User: Which surface does this 93-residue minibinder cover on its target, a post-transcriptional regulator from Bacillaceae?

Target: MDKASLLKEKLEEVLQSKVDEFHLLGYAGVTKDEIWDCVTSHYKGEWPPLYRLVNDIYTLKATDLMNWLTMGAYRGSIDFGKNSLL

Starting binder: PSLDEIFRVIRETYEEGFGTPDEAFLEASLRLVRRLGVPPLHALRFAAVFFSSIGDSGEARPSEAAYEGAEEKMVEPYRAYLRDAARAAAANN

This is the structural model for those sequences.
């Protein structure tokens, strides 16, 4: 298991808590994978300290996530295998 | 527990210089759970906000203004904590 997958697994409950928060705000389609991908995309392959990663997950705003997802869809996502519509 | 109590536990742990910053972060989180009964996920959130705020200042010995800034950033997490505590009491969560 690589470092990214290990950290994601260790932070499963933190990610779920954030999903629950977004669902309460009316963003029922948000997933843990989307939150994880959005947050970690900003690191450019350099992992921050754990306290920073946890804080970045908790402080992620729904509007920032939606903008990130919209920009990904707008640019046509490079990985068609991960971004099947329907 | 009050926001001041939570902040003091985390600040004390930070000032001890316990291990690496991540080790101190985890220790602070554990102390919030053990000493104050803060639920683990909220404890992590409080400590993460504090350690991220202090690290952003870049100071080896933070000023009182830096500590006040860190505590101010904990207000929103504290409100979330109070809301969850009220729901947990009602739902026996």
């Amino acid at each position: 298991m690589d470092k990214a997958s290990l950290l994601k697994e260790k932070l499963e409950e933190v990610l779920q808590s954030k999903v629950d928060e977004f669902h309460l705000l009316g963003y029922a389609g948000v997933t843990k994978d989307e939150i994880w991908d959005c947050v970690t995309s900003h690191y450019k392959g350099e992992w921050p300290p754990l306290y920073r990663l946890v804080n970045d997950i908790y402080t992620l705003k729904a509007t920032d996530l939606m903008n990130w997802l919209t920009m990904g869809a707008y640019r046509g996502s490079i990985d068609f295998g991960k971004n099947s519509l329907l | 527990p009050s926001l001041d109590e939570i902040f003091r536990v985390i600040r004390e742990t930070y000032e001890e210089g316990f291990g690496t910053p991540d080790e101190a972060f985890l220790e602070a989180s554990l102390r919030l759970v053990r000493r104050l009964g803060v639920p683990p996920l909220h404890a992590l959130r409080f400590a993460a906000v504090f350690f991220s705020s202090i690290g952003d200042s870049g100071e080896a010995r933070p000023s009182e203004a830096a500590y006040e800034g860190a505590e101010e950033k904990m207000v929103e997490p504290y409100r979330a904590y109070l809301r969850d505590a009220a729901r947990a009491a009602a739902a026996n969560n």

Reply: It covers a mostly helical patch, using its second and third helices. Binder Asp22, Phe25 and Leu26 gather around target Leu50, with Asp22 hydrogen-bonding to the target backbone. Binder Ala48, Phe51 and Ser52 lie along target Tyr51, Val54 and Asn55, while binder Asp56 pairs with target Arg52. Binder Leu41 and Arg45 cover target Glu13, Val14 and Tyr58. All structures and binding effects here are computed predictions, not measurements.

User: Judge the binder change Arg87→Tyr: does binding drop?

Reply: No, predicted binding holds about steady. Neither side chain keeps a stable contact with the target from this spot in helix 4. The starting design remains the reference, our basis for comparison.

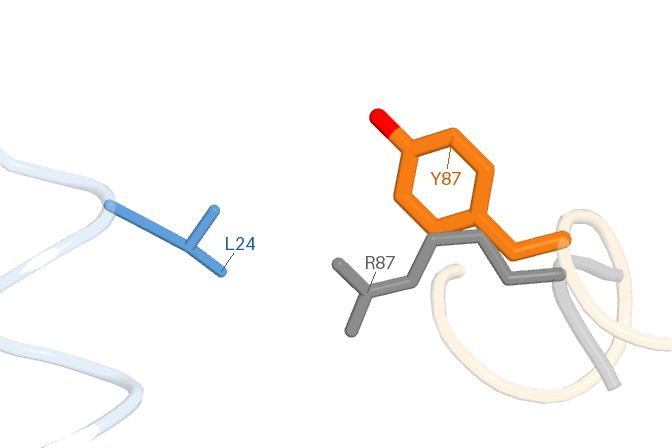
Arg87→Tyr near target Leu24, with the old side chain gray, the new one orange and target residues blue. Each close-up shows one of several predicted models, with close polar atoms joined by dashes; a bond that most other predictions lack is treated as absent in the text.

User: Does Phe25→Lys compromise binding relative to the reference?

Reply: Yes, severely, in the prediction. The phenylalanine in helix 2 rests against target Leu50, Tyr51 and Val54, whereas the lysine variant finds no reliable binding position. A charge probably suits this greasy cluster poorly. Phe25 stays.

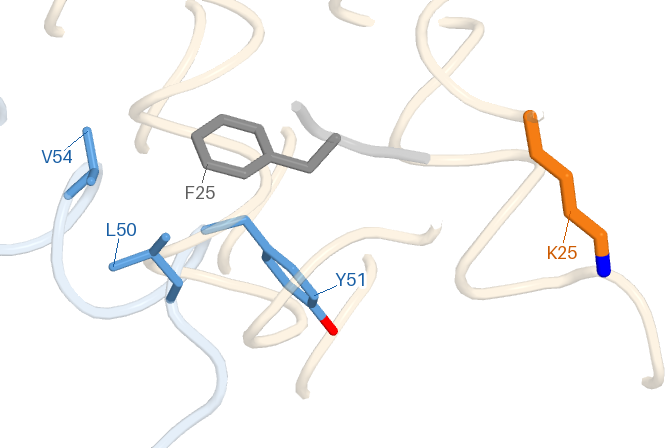
Phe25→Lys, overlaid on the earlier design's pose, with target Leu50, Tyr51 and Val54.

User: Classify Phe25→Glu + Ala48→Arg: enhancing, neutral or detrimental?

Reply: Strongly detrimental to predicted affinity. Binder Ala48, in helix 3, normally sits against target Val54 and Asn55, so two nonpolar contact residues become charged, and no convincing complex forms. Either change could be responsible, and neither is kept.

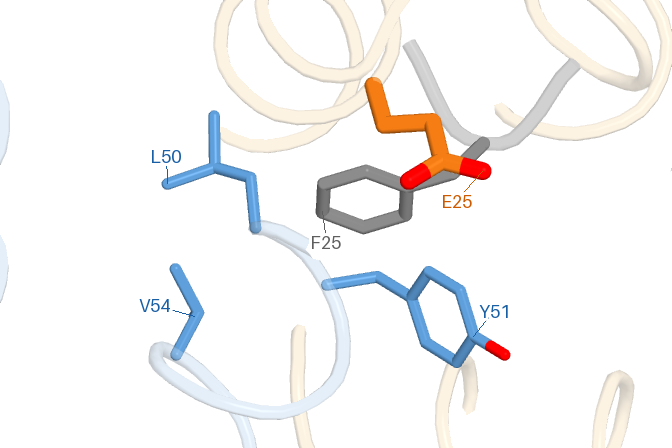
Phe25→Glu with target Leu50, Tyr51 and Val54.

User: Can Pro40→Arg out-bind the reference?

Reply: Yes, it is predicted to. The proline in helix 3 makes no lasting target contact, but arginine forms a salt bridge with target Glu13. Its long, positive side chain seems to recruit an acid at the edge of the patch. This variant becomes the reference.

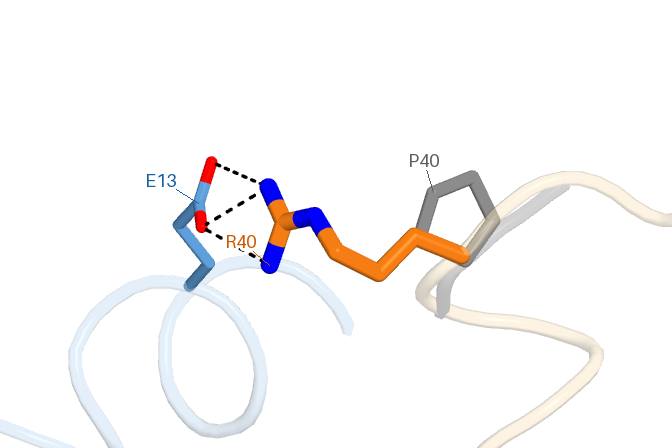
Pro40→Arg with target Glu13.

User: Is Thr20→Ser + Ser52→Gln + Arg87→Ala likely to gain or lose affinity?

Reply: Likely to lose it. Binder positions 20, in a loop, and 87 have no steady target contact before or after. In helix 3, Ser52 hydrogen-bonds to the backbone of target Tyr51 and touches Asn55. Glutamine lies against target Arg52 and Asn55 but lacks that bond. This may be the cost, though the change is not isolated. The reference stands.

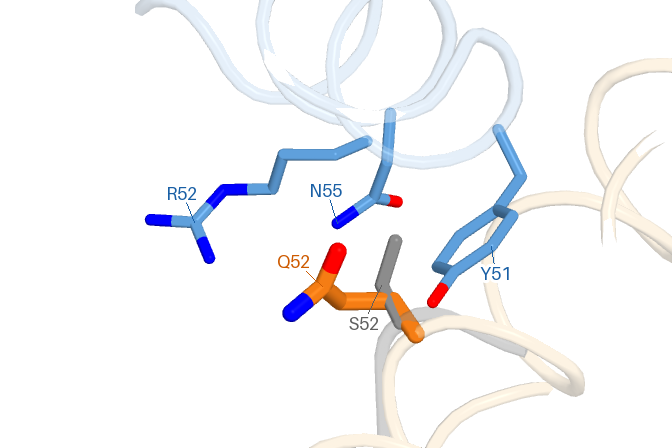
Ser52→Gln with target Tyr51, Arg52 and Asn55.

User: Does Pro21→Ala bind more tightly than the reference?

Reply: No, about as tightly, by prediction. Proline in helix 2 only grazes target Tyr51, while alanine settles against it. That small contact brings no evident benefit, so Pro21 stays for this round.

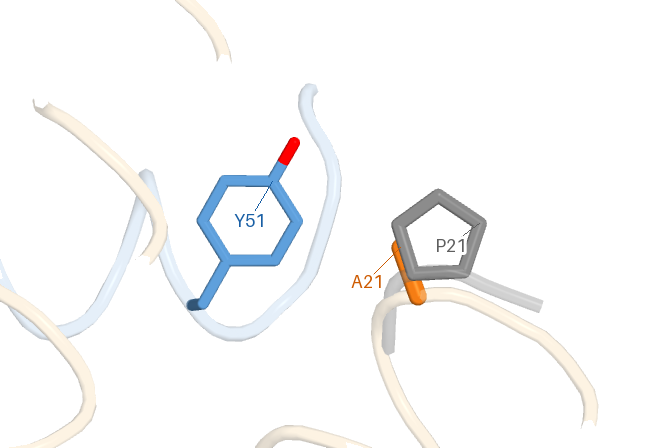
Pro21→Ala with target Tyr51.

User: Judge Arg40→Tyr + Ser52→Gln: does binding drop?

Reply: Yes, predicted binding drops sharply. Uncharged tyrosine merely brushes target Glu13, losing the salt bridge. Glutamine again gives up serine's backbone hydrogen bond, although it touches target Tyr51, Arg52 and Asn55, and binder Ala48 now meets Tyr51. The added packing apparently cannot replace the two polar interactions. Both changes are dropped.

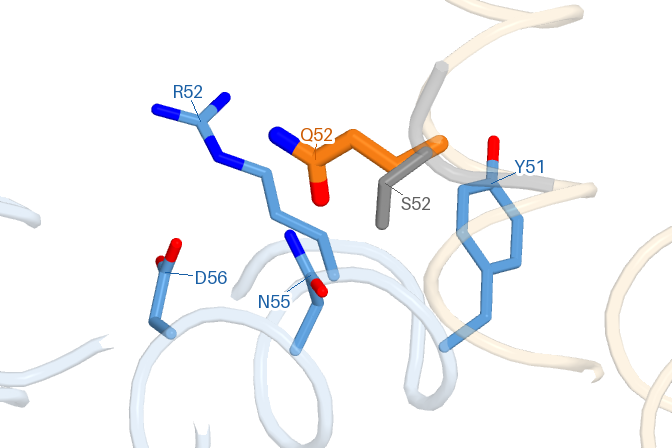
Ser52→Gln with target Tyr51, Arg52, Asn55 and Asp56.

User: Does Asp22→Arg + Arg40→His + Leu41→Tyr compromise binding?

Reply: Yes, heavily, with no trustworthy complex predicted. In the reference, binder Asp22 touches target Pro49 and Leu50 and hydrogen-bonds to the backbone of Leu50 and Tyr51, a job arginine is poorly built to copy. Histidine is shorter than Arg40 and mostly neutral, and tyrosine adds bulk where Leu41 meets target Glu13 and Val14. Any of these could matter, and the reference is unchanged.

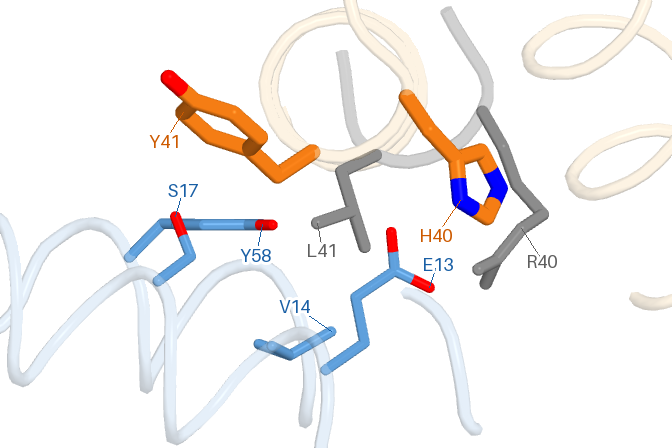
Leu41→Tyr and Arg40→His with target Glu13, Val14, Ser17 and Tyr58.

User: How would you classify Leu41→Phe + Val49→Leu?

Reply: As very detrimental to modelled affinity. Leucine at 41 lies against target Glu13 and Val14, whereas phenylalanine contacts Ser17 and Tyr58, with a backbone hydrogen bond to the latter. Binder position 49, also in helix 3, only skims target Asn55 either way. The ring may fit leucine's site badly, but the larger residue at 49 could also contribute. Neither carries forward.

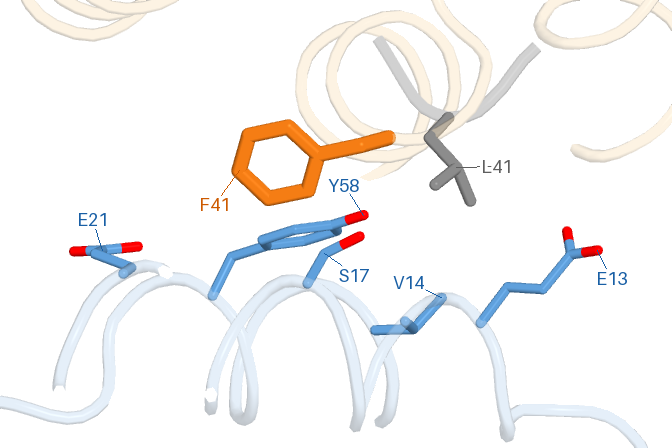
Leu41→Phe with target Glu13, Val14, Ser17, Glu21 and Tyr58.

User: Can Phe25→Arg + Arg40→Lys + Leu44→Arg out-bind the reference?

Reply: No, it is predicted to fall far short, without a dependable binding position. Lysine preserves the charge that pairs with target Glu13. However, Phe25 contacts target Val54 and Leu44 in helix 3 lightly touches it, so the arginines bring two charges toward a nonpolar spot. That is a plausible but unproven cause. The reference holds.

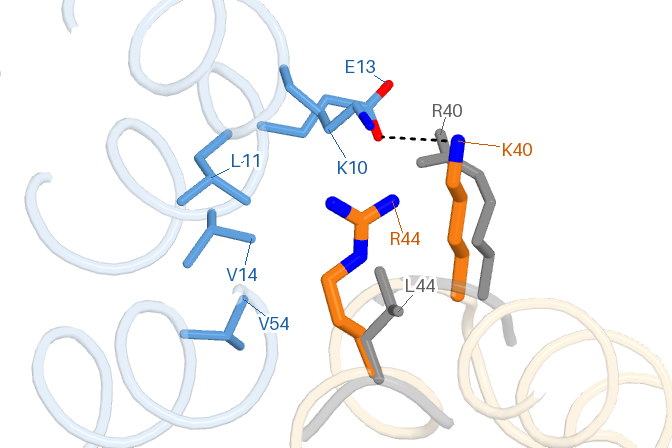
Leu44→Arg and Arg40→Lys with target Lys10, Leu11, Glu13, Val14 and Val54.

User: Assess Phe25→Leu: a likely gain or loss?

Reply: A large predicted loss. Leucine still touches target Leu50 and Tyr51 but misses Val54. Binder Asp22 also loses its contact with target Pro49 and its hydrogen bond to the Tyr51 backbone. New contacts, from binder Pro21 and Ala48 to Tyr51 and from Leu44 to Val54, do not compensate. Being nonpolar seems insufficient here, and the ring's size and shape probably matter. Phe25 stays.

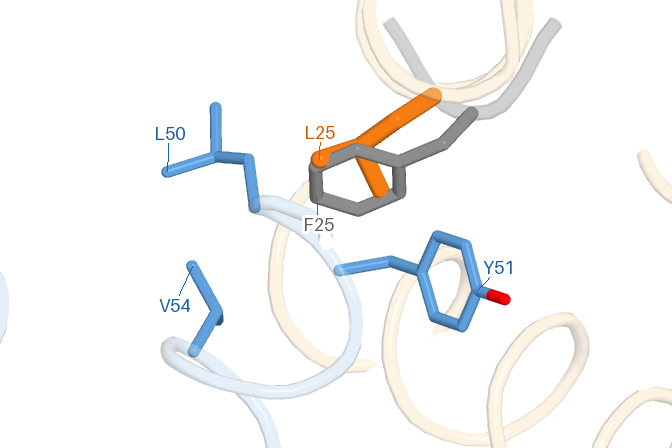
Phe25→Leu with target Leu50, Tyr51 and Val54.

User: Does Pro21→Ala + Val49→Ala bind more tightly than the reference?

Reply: Yes, more tightly in the prediction. Ala21 again firms up proline's faint contact with target Tyr51, while Ala49, like valine, hardly reaches Asn55. Elsewhere, binder Arg45 gains a salt bridge with target Glu21. Since Pro21→Ala alone made little difference, Val49→Ala appears to contribute, by itself or in combination, perhaps by letting helix 3 settle differently. The pair joins Arg40 in the new reference.

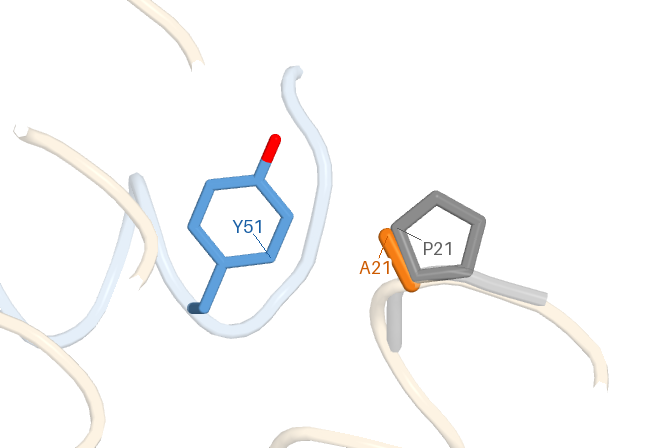
Pro21→Ala with target Tyr51.

User: Judge Ala21→Pro + Ala48→His: does binding drop?

Reply: Yes, predicted binding falls steeply, and the binder has no reliable placement. Proline undoes alanine's closer contact with target Tyr51, but earlier designs tolerated it. Suspicion therefore falls on histidine, which may not fit where Ala48 nestles against target Val54 and Asn55. Both alanines stay.

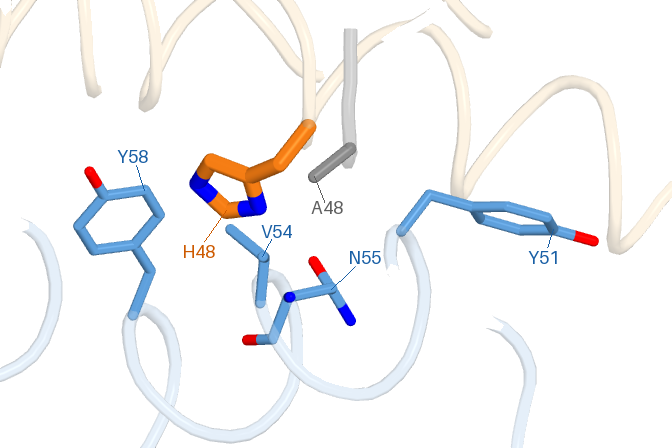
Ala48→His with target Tyr51, Val54, Asn55 and Tyr58.

User: Does Arg45→Gln + Phe51→Tyr + Arg87→Lys compromise binding?

Reply: Yes, it is predicted to. Glutamine in helix 3 still leans on target Tyr58 but loses the salt bridge to Glu21. The binder's ring at 51 contacts target Tyr51 either way, and Lys87 loses arginine's faint touch on target Leu24. Binder Leu41 gains a backbone hydrogen bond to Tyr58. The missing charge pair is the likeliest explanation, though it is not tested alone. None of these is kept.

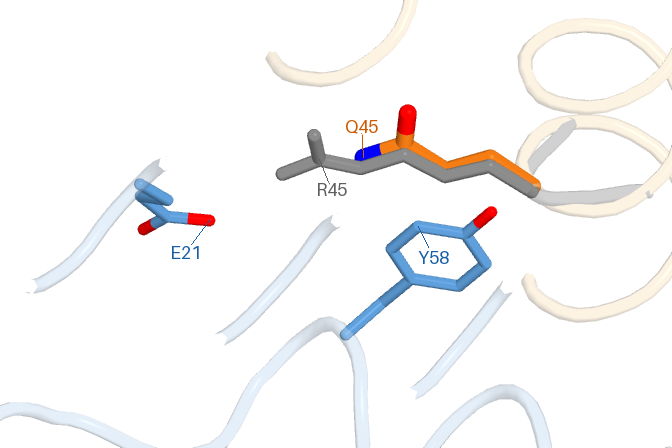
Arg45→Gln with target Glu21 and Tyr58.

User: Classify Leu41→Ile + Ala48→Trp.

Reply: Highly detrimental in the prediction, with no credible complex. Isoleucine branches closer to the backbone than the leucine that rests on target Glu13, and tryptophan is far larger than the alanine facing Val54 and Asn55. Crowding at 48 would fit the arginine and histidine results, although each had accompanying changes. The reference stands.

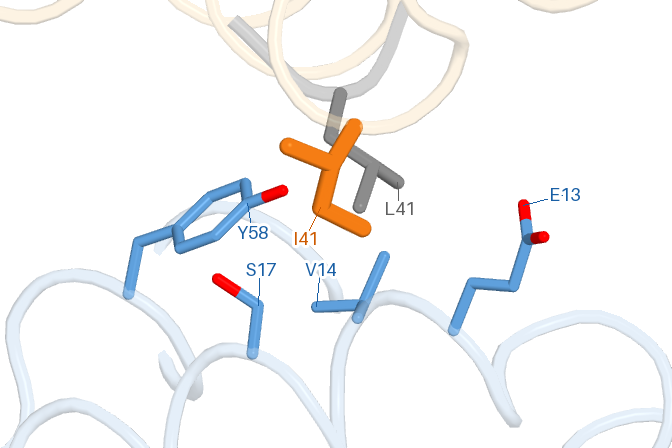
Leu41→Ile with target Glu13, Val14, Ser17 and Tyr58.

User: Can Ser52→Thr + Gly55→Ala + Gly69→His out-bind the reference?

Reply: Yes, the prediction says it can. Threonine keeps serine's contact with target Asn55, though not the backbone hydrogen bond that now links Ser52 to target Arg52. Ala55 reaches target Tyr51, where glycine had no steady contact, and may also stiffen helix 3. Position 69 in helix 4 makes no stable target contact either way. The credit cannot be divided, and all three enter the reference.

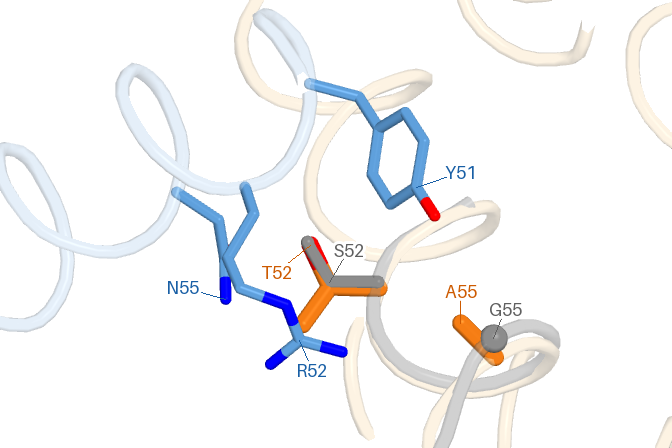
Ser52→Thr and Gly55→Ala with target Tyr51, Arg52 and Asn55.

User: Which design comes out best overall?

Reply: That one, carrying Pro21→Ala + Pro40→Arg + Val49→Ala + Ser52→Thr + Gly55→Ala + Gly69→His. Its interface is confidently modelled, and its predicted binding is far better than the starting design's.

Final binder: PSLDEIFRVIRETYEEGFGTADEAFLEASLRLVRRLGVPRLHALRFAAAFFTSIADSGEARPSEAAYEHAEEKMVEPYRAYLRDAARAAAANN

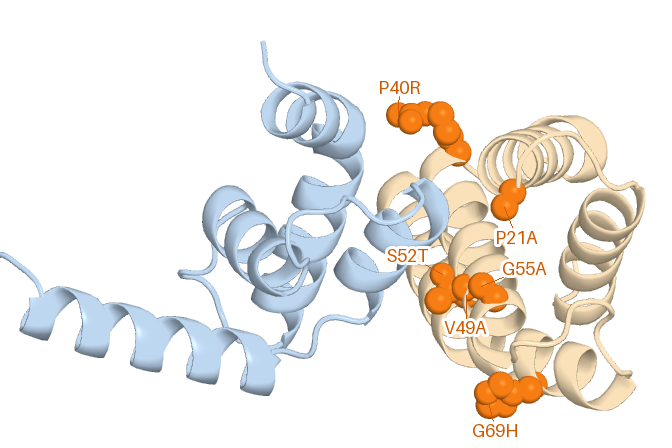
The whole final complex, with the target pale blue, the binder pale orange and side chains that differ from the start as orange spheres.

User: So what does this target want from a binder?

Reply: The predictions favor a close-fitting nonpolar center with matched charges around it. Binder Phe25 spans target Leu50, Tyr51 and Val54, with Asp22 bonding to the backbone beside it. Binder Ala21, Ala48, Phe51 and Ala55 surround target Tyr51, and Leu41 covers target Glu13 and Val14. Around these, binder Arg40, Arg45 and Asp56 pair with target Glu13, Glu21 and Arg52, respectively.

They also favor compact side chains along helix 3: alanine at 48 and 49, and serine or threonine at 52, whose hydrogen bond appears dispensable in the final combination. They argue against a charge or a smaller side chain at 25. More tentatively, since these changes came in groups, they discourage bulk at 48, glutamine at 52, replacing Asp22 or Leu41, and giving up the positive charges at 40 and 45.